A phenylalanine sits in a surface loop of flavodoxin from Oceanospirillales, with a valine beside it and acidic side chains on the helices nearby. This patch is the target of a 72-residue minibinder. All structures and binding outcomes here are computational estimates, and none has been measured.

Target sequence: MKTIYIPVGTVTGTAQAVADQVASALTEQGHQVVVDAAPSIAHLNVQAFDAILVVTATTGQGDIPDNLLPFYSELGDVFPLQTGKPFGVIALGDSSYMNFCGAGEKMEERLFELQAVAPVPKVTIDATETVTPDDDALFWLKEWIEVALAS

Starting binder sequence: GLSPAELRREEEKEDLRKRLKKAAEVILELYEEGEYEIMRGVYEFFLKKRSEMLENFGELPEIPKEVEEVMN

Predicted structure:
């Protein structure tokens, strides 16, 4: 059993729905999951989570959604080291816009800065290529679970 | 003053400066704690972002003297 923190960045609710499906899949495997649409360092520190799994949409020109932006900024300002902690990123975007999945890229970079590790590369889910982003996320999640949660 | 695009660019540059400063502080804290391997990882991040400052904004921030000393 592992404990996973899932900070969510969402604009229209699609990323939230994906995060909820991912959380259900993790719970079915016996893990404890916190899905957080108002993430903060205080929430991250409520307990010693075994892993971080970011699920985020992208807005504007590759910008982080408003609900996730305070967490992103706080991570940079406080620099809370996450040395060796496995993380994943499920990034939603639209390749017809500039900086495809830019929010996911920014969160990935921020977690690398904090010395966390990504055992599996982030997944990018393109709205121009699928109407079922939860299927893509769940497919990617199978490998992430095997590699990131194996200890 | 600045156009929206120029303002965004200045905000990005200032954010990068703040992150470099914070990373330098963390490096020094890790040195004092004897966590040298983690310190080197944060230093690699610091150098990468310093290079991005040069590439994206044409400015090469100084490496603080204290950081240079502990990394040697």
């Amino acid at each position: 059993m592992k404990t996973i923190y899932i900070p969510v960045g969402t604009v229209t609710g699609t990323a939230q729905a994906v995060a909820d499906q991912v959380a259900s899949a993790l719970t079915e495997q016996g893990h404890q999951v916190v899905v957080d649409a108002a993430p903060s360092i205080a929430h991250l520190n409520v307990q010693a989570f075994d892993a971080i799994l970011v699920v985020t949409a992208t807005t504007g020109q590759g910008d982080i959604p408003d609900n996730l932006l305070p967490f992103y900024s706080e991570l940079g300002d406080v620099f809370p080291l996450q040395t060796g902690k496995p993380f994943g990123v499920i990034a939603l975007g639209d390749s017809s816009y500039m900086n495809f999945c830019g929010a996911g890229e920014k969160m990935e970079e921020r977690l690398f800065e904090l010395q966390a590790v990504a055992p599996v590369p982030k997944v990018t889910i393109d709205a121009t290529e699928t109407v079922t982003p939860d299927d893509d996320a769940l497919f990617w999640l199978k490998e992430w679970i095997e590699v990131a949660l194996a200890s | 003053g600045l156009s929206p695009a120029e303002l965004r660019r200045e905000e990005e540059k200032e954010d990068l400066r703040k992150r470099l400063k914070k990373a330098a502080e963390v490096i020094l804290e890790l040195y004092e704690e004897g966590e040298y391997e983690i310190m080197r990882g944060v230093y690699e991040f610091f150098l990468k972002k310093r290079s991005e400052m040069l590439e994206n904004f044409g400015e090469l921030p100084e490496i603080p003297k204290e950081v240079e000393e502990v990394m040697n």

That phenylalanine is the target's Phe79. At the start it touches Lys22, Ala23 and Val26 on the binder's first helix and Val42 and Phe45 on its second. The binder's Arg19 and Lys49 form salt bridges with the target's Glu113 and Glu109, respectively. Every mutation below is in the binder, and each variant is built from and compared with the best design so far.

Would p.Lys22Glu be a gain or a loss for predicted binding? A large loss. The binder's Lys22 lies against the target's Val78 and Phe79, and with glutamate there no reliable bound arrangement emerges. A negative charge near the target's Asp77 may be unwelcome, and the shorter side chain offers less nonpolar surface. Lysine stays.

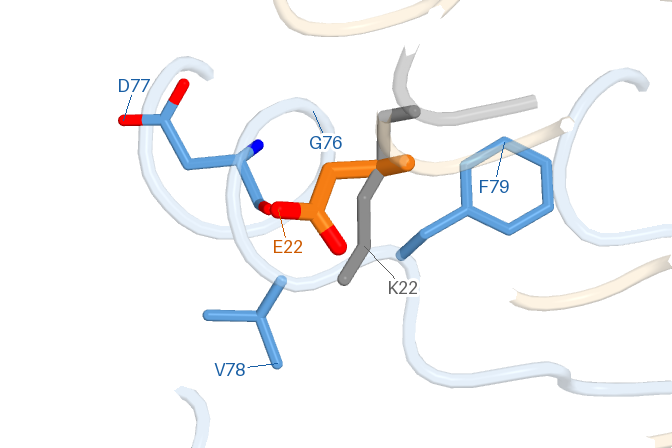
p.Lys22Glu beside the target's Asp77, Val78 and Phe79, with the old side chain gray, the new one orange and target residues blue. Only one of the repeated predictions is pictured each time, with dashes for its possible hydrogen bonds; the text goes by what most predictions agree on, which may be fewer bonds.

Is it true that p.Phe45Ile with p.Lys49Tyr would leave modelled binding unaffected? No, it rises greatly. Isoleucine keeps the phenylalanine's contacts with the target's Phe79 and Glu113. Tyrosine gives up the salt bridge to Glu109 but rests against both of those residues and hydrogen-bonds to Glu113, a plausible fit for a ring tipped with a hydroxyl. The binder's Lys48 takes over the Glu113 salt bridge from Arg19, which settles against the target's Gly76. Both mutations are kept, though this variant cannot divide the credit.

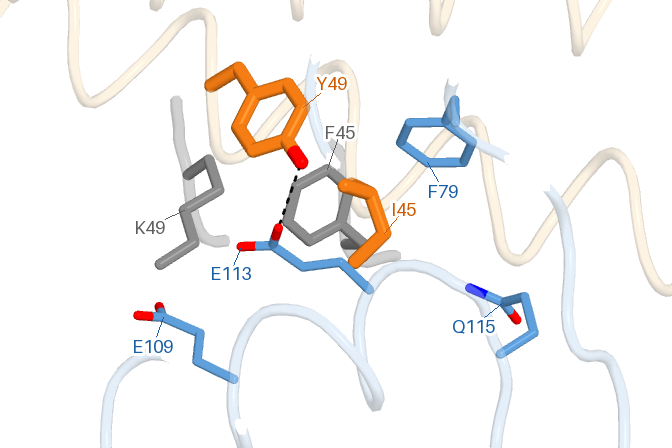
p.Phe45Ile and p.Lys49Tyr with the target's Phe79, Glu109 and Glu113.

Would p.Lys22Arg, p.Ala23Val and p.Leu30Val together change how the binder is expected to hold the target? Yes, it should hold more strongly. Arginine keeps the contact with the target's Val78 and adds a hydrogen bond to its backbone. Val23 meets the target's Phe79, which alanine only grazed. Val30 draws back from the target's Leu81, while the binder's Val42 shifts from Phe79 onto Leu81. The new bond and fuller packing may both contribute, and all three mutations carry forward.

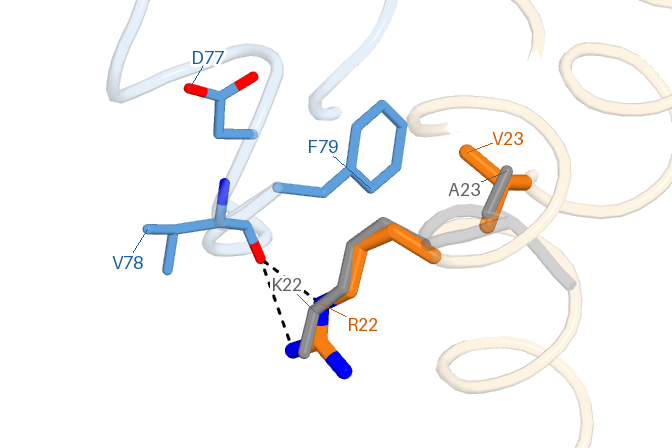
p.Lys22Arg and p.Ala23Val with the target's Asp77, Val78 and Phe79.

Does combining p.Arg19Tyr, p.Arg22Leu and p.Lys48Val hurt or help predicted binding? It hurts badly, leaving no convincing complex. The set removes three positive charges, along with the side chains that touch the target's Gly76, bond to its Val78 backbone and pair with its Glu109 and Glu113. No single mutation can be blamed, and none is kept.

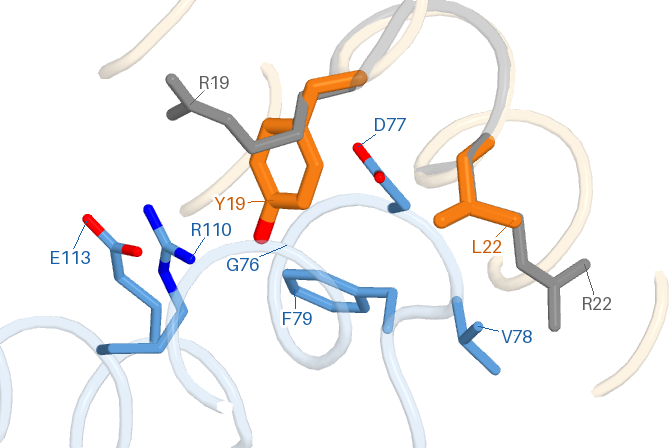
p.Arg19Tyr and p.Arg22Leu overlaid on the earlier pose, near the target's Gly76, Val78, Phe79 and Arg110.

Is p.Ile63Val favourable or unfavourable in the model? Neither; it looks neutral. This binder loop position makes no lasting contact with the target as either residue, so trimming a methyl group probably matters little. Isoleucine stays.

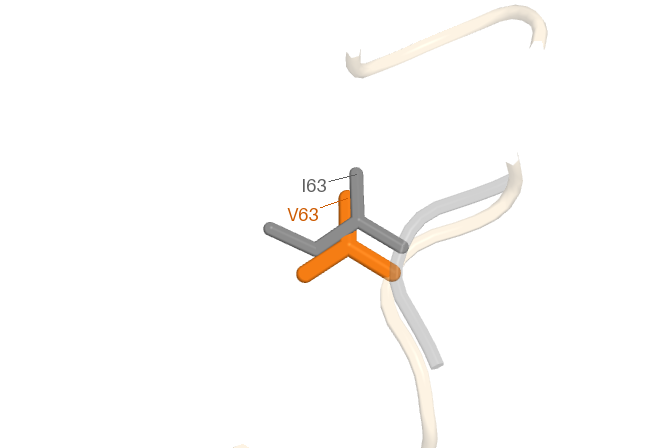
p.Ile63Val, with no target residue near enough to draw.

Might a variant with p.Arg22Phe and p.Tyr49Arg be expected to bind more poorly? Yes, far more poorly, with no dependable placement on the target. Phenylalanine cannot donate arginine's hydrogen bond to the target's Val78, and position 49 loses the ring that lay against Phe79 and Glu113. Either could contribute, and both are dropped.

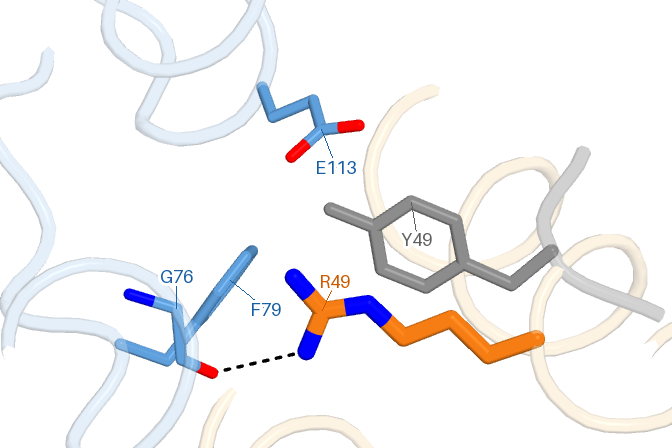
p.Tyr49Arg with the target's Gly76, Phe79 and Glu113.

Would p.Arg19Trp, p.Arg22Glu and p.Lys48Arg add up to a computed gain or loss? A large loss. The binder docks differently, leaving its old contacts behind. Trp19 lies on the target's Phe112, Ala118, Val120 and Pro121, Glu22 touches Phe112 but nears the like-charged Glu109, and Arg48 pairs with Glu143. These new contacts apparently fail to replace the original ones, and the variant is set aside.

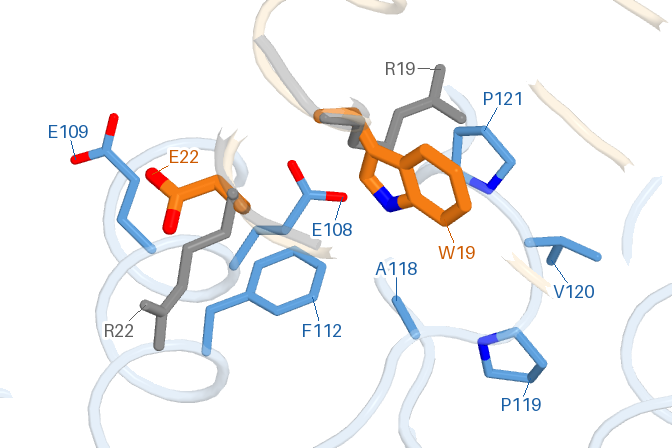
p.Arg19Trp and p.Arg22Glu, with the old binder overlaid on the new pose, near the target's Glu109, Phe112, Val120 and Pro121.

Is it true that p.Arg22Ala, p.Val23Ile and p.Lys48Ile would leave predicted binding unaffected? No, it drops sharply. Ile23 still meets the target's Phe79, but Ala22 merely brushes the stretch from Gly76 to Phe79, without the backbone hydrogen bond. Ile48 forfeits lysine's salt bridges, and the binder's Tyr49 slips off Phe79. The lost polar contacts are a plausible cause, and the best design so far stands.

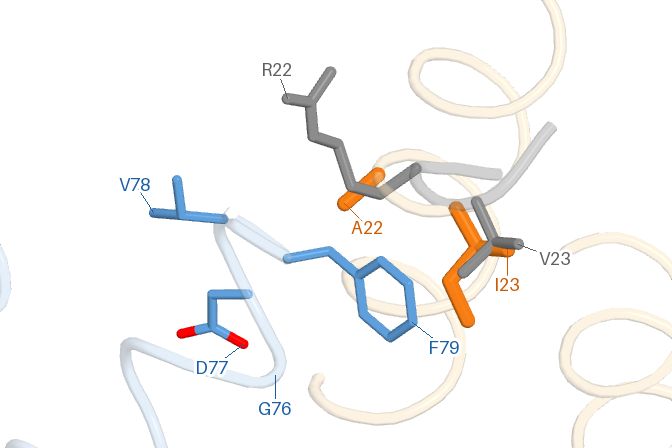
p.Arg22Ala and p.Val23Ile with the target's Gly76, Asp77, Val78 and Phe79.

Would p.Val42Trp with p.Lys48Val make the binder behave any differently in the model? Yes, it binds much more weakly and finds no trustworthy pose. Tryptophan may be too bulky where valine meets the target's Leu81, and Val48 cannot pair with the target's glutamates. The two effects cannot be separated, and neither mutation is kept.

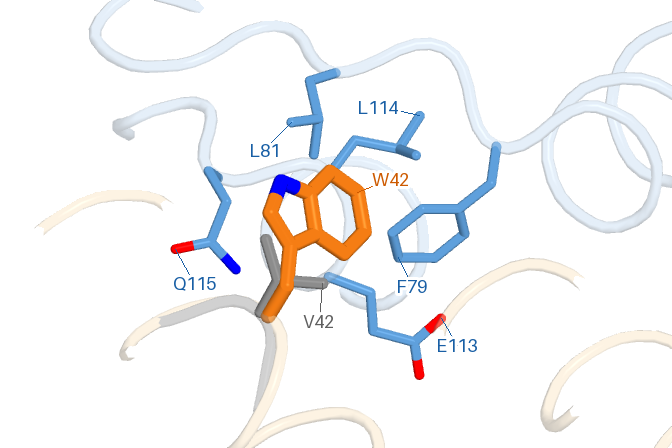
p.Val42Trp overlaid on the earlier pose, near the target's Phe79, Leu81 and Gln115.

Do p.Arg22Gln, p.Val30Ala and p.Tyr49Trp hurt or help expected binding? They hurt. Glutamine preserves the hydrogen bond to the target's Val78 but not the packing, while tryptophan preserves the packing on Phe79 and Glu113 but not the hydrogen bond. Ala30 loses a faint touch on the target's Leu81, which the binder's Val42 also leaves for Phe79. The binder's Arg19 gains bonds to the target's Ser73 and Asp77, apparently too little to compensate. The variant is dropped.

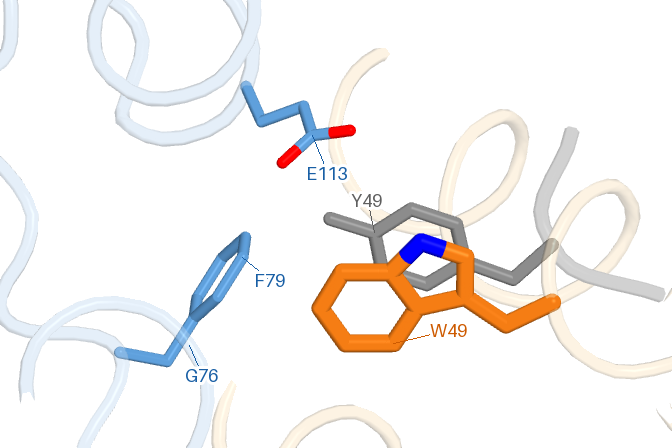
p.Tyr49Trp with the target's Gly76, Phe79 and Glu113.

Is p.Lys48Arg with p.Tyr49Lys favourable or unfavourable for predicted binding? Neither; it comes out about level. Arg48 loses lysine's salt bridges, but Lys49 forms one with the target's Glu113 in place of tyrosine's contacts. The binder's Arg19 also gains the target's Asp77 and the Ser73 backbone. These exchanges may cancel, suggesting that Glu113 accepts different partners. Lys48 and Tyr49 remain.

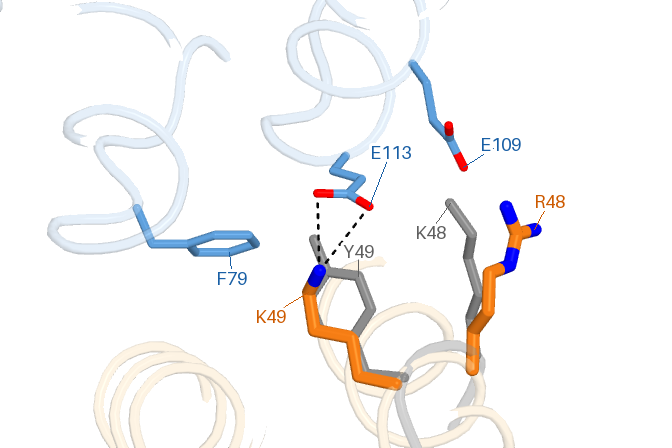
p.Tyr49Lys and p.Lys48Arg with the target's Phe79, Glu109 and Glu113.

Might the p.Arg19Met variant be expected to bind more poorly? Yes, much more poorly, with no credible complex. Arginine touches the target's Gly76 but sits near the like-charged Arg110, so a neutral replacement could seem attractive. Those contacts do not explain the size of the loss, though arginine's charge may suit the largely acidic surroundings. It is retained.

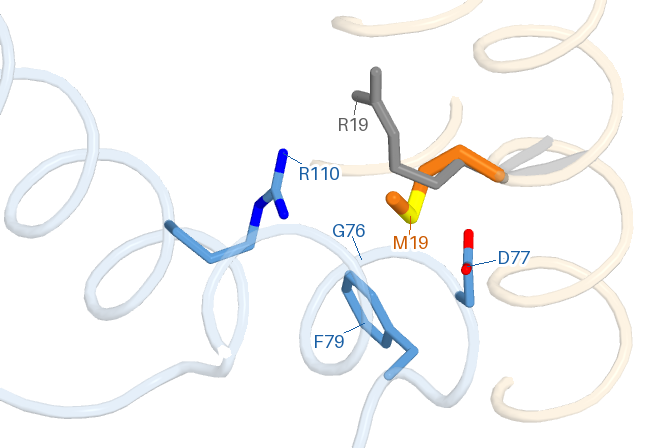
p.Arg19Met overlaid on the earlier pose, near the target's Gly76, Asp77 and Arg110.

Would p.Val42Thr be a modelled gain or loss? Neither one. Threonine has nearly valine's shape, and it trades packing on the target's Leu81 for a hydrogen bond to its Gln115. The trade seems even, and valine stays.

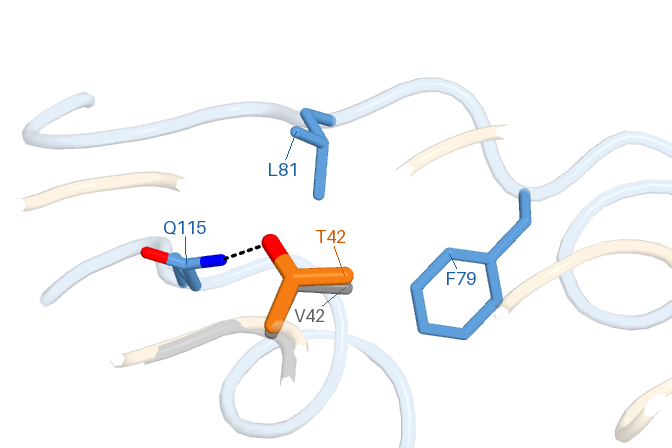
p.Val42Thr with the target's Phe79, Leu81 and Gln115.

Is it true that p.Val26Glu, p.Val30Asp and p.Tyr49Ile would leave computed binding unaffected? No, it falls steeply, and the binder has no clear position. The binder's Val26 packs against the target's Phe79 and Leu81, with Val30 at the fringe, so acids here probably put charge against a nonpolar surface. Ile49 also cannot hydrogen-bond to the target's Glu113. All three are discarded.

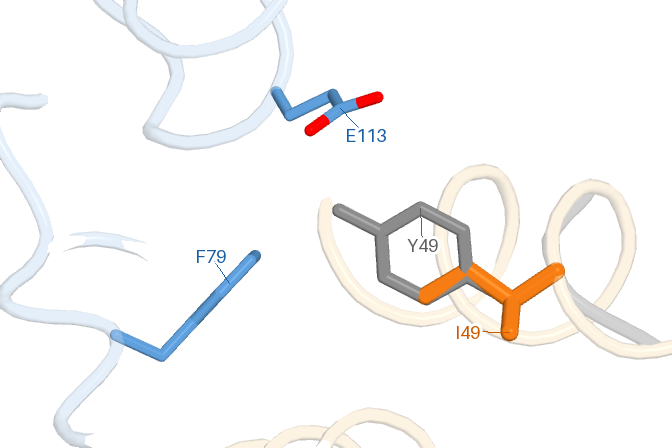
p.Tyr49Ile overlaid on the earlier pose, near the target's Phe79 and Glu113.

Would p.Arg19Thr change the expected hold on the target? Yes, it becomes far weaker, without a well-defined complex. Threonine is polar but short and uncharged, and it may not reach the target's Gly76. Since long, neutral methionine fares badly too, the charged tip of arginine probably matters. Arg19 stays.

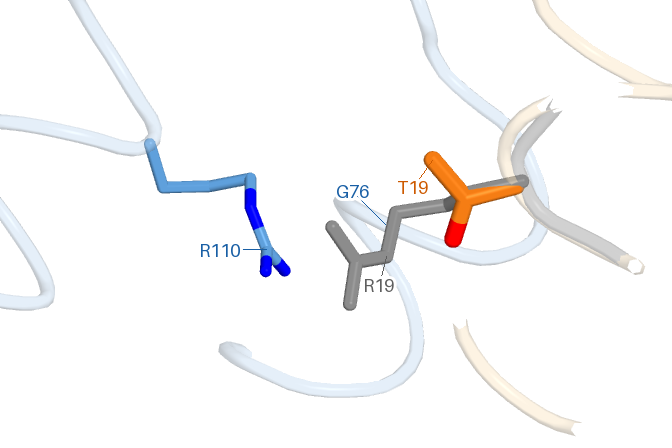
p.Arg19Thr overlaid on the earlier pose, near the target's Gly76 and Arg110.

Does p.Ile38Thr with p.Tyr49Ser hurt or help predicted binding? It hurts. Thr38 still touches the target's Thr83, but Ser49 loses tyrosine's contacts with Phe79 and Glu113. The binder's Arg19 leaves Gly76 and replaces Lys48 as the partner of Glu113, while its Val42 gains Phe79 and Gln115. Serine's short reach is a likely cause, though it is not tested alone. Neither mutation is kept.

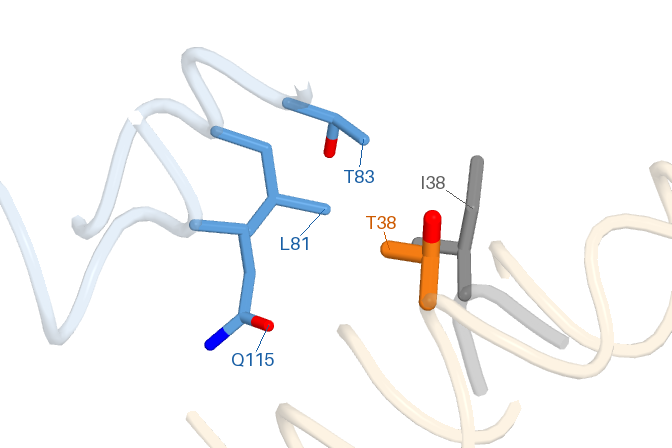
p.Ile38Thr with the target's Leu81, Thr83 and Gln115.

Is p.Ile45Leu favourable or unfavourable in the model? Unfavourable. Leucine touches the target's Phe79 and Glu113 just as isoleucine does, yet the binder's Lys48 loses Glu113 and its Tyr49 loses Phe79, while its Arg19 gains contacts in that region. The different branching may shift how the helix sits. Isoleucine stays.

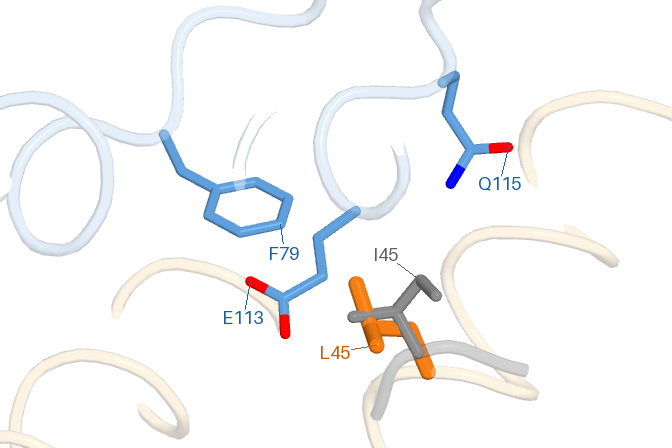
p.Ile45Leu with the target's Phe79, Glu113 and Gln115.

Might the p.Ile45Phe variant be expected to bind more poorly? Yes. The restored ring keeps the target's Glu113 but meets Phe112 instead of Phe79. The binder's Arg19 leaves Gly76, and its Lys48 again loses Glu113. This reversal isolates a benefit of Ile45, whose compact, branched shape may seat the helix best, and it remains.

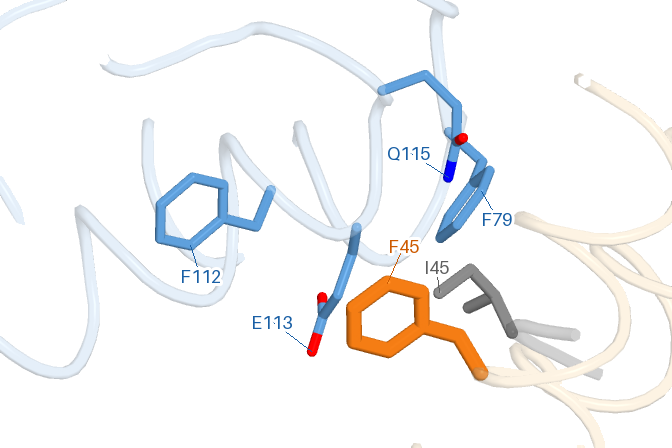
p.Ile45Phe with the target's Phe79, Phe112 and Glu113.

Would p.Lys18Arg be a gain or a loss for predicted binding? A gain. Lysine makes no lasting contact, whereas arginine forms a salt bridge with the target's Asp77, probably helped by its longer reach and broad charged tip. The gain comes even though the binder's Asp15 nears Asp77 and its Tyr49 leaves Phe79. The mutation is kept.

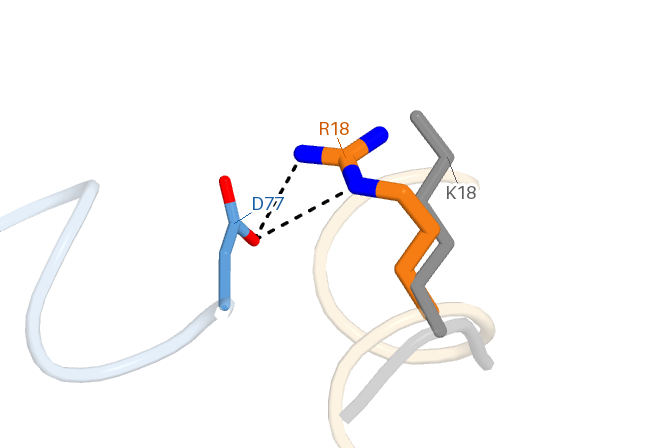
p.Lys18Arg with the target's Asp77.

This variant is the best overall, with a confidently modelled interface and far better predicted binding than the start. It carries p.Lys18Arg, p.Lys22Arg, p.Ala23Val, p.Leu30Val, p.Phe45Ile and p.Lys49Tyr.

Final binder sequence: GLSPAELRREEEKEDLRRRLKRVAEVILEVYEEGEYEIMRGVYEIFLKYRSEMLENFGELPEIPKEVEEVMN

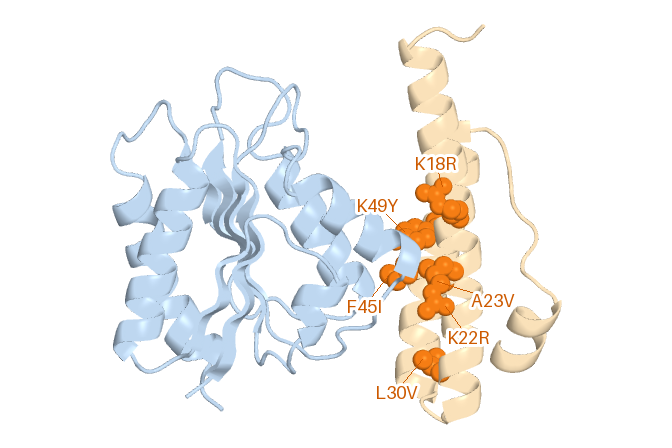
The whole final complex, with the target pale blue, the binder pale orange and side chains that differ from the start as orange spheres.

For this target, the predictions favor compact nonpolar side chains around its Phe79 and Leu81, supplied by the binder's Val23, Val26, Val42 and Ile45. Isoleucine outperforms leucine and phenylalanine at 45, while threonine is tolerated at 42. Around that core they favor positive charge: binder arginines at 18 for the target's Asp77, at 19 beside Gly76, and at 22 for the Val78 backbone. The target's Glu109 and Glu113 are served by the binder's Lys48, with Tyr49 also bonding to Glu113, although the Arg48 and Lys49 pair does about as well.

The predictions most clearly disfavor an uncharged residue at binder position 19 or an acid at 22. Acids at 26 and 30, tryptophan at 42, nonpolar residues at 48 and serine at 49 also look best avoided, though each appears only alongside other mutations.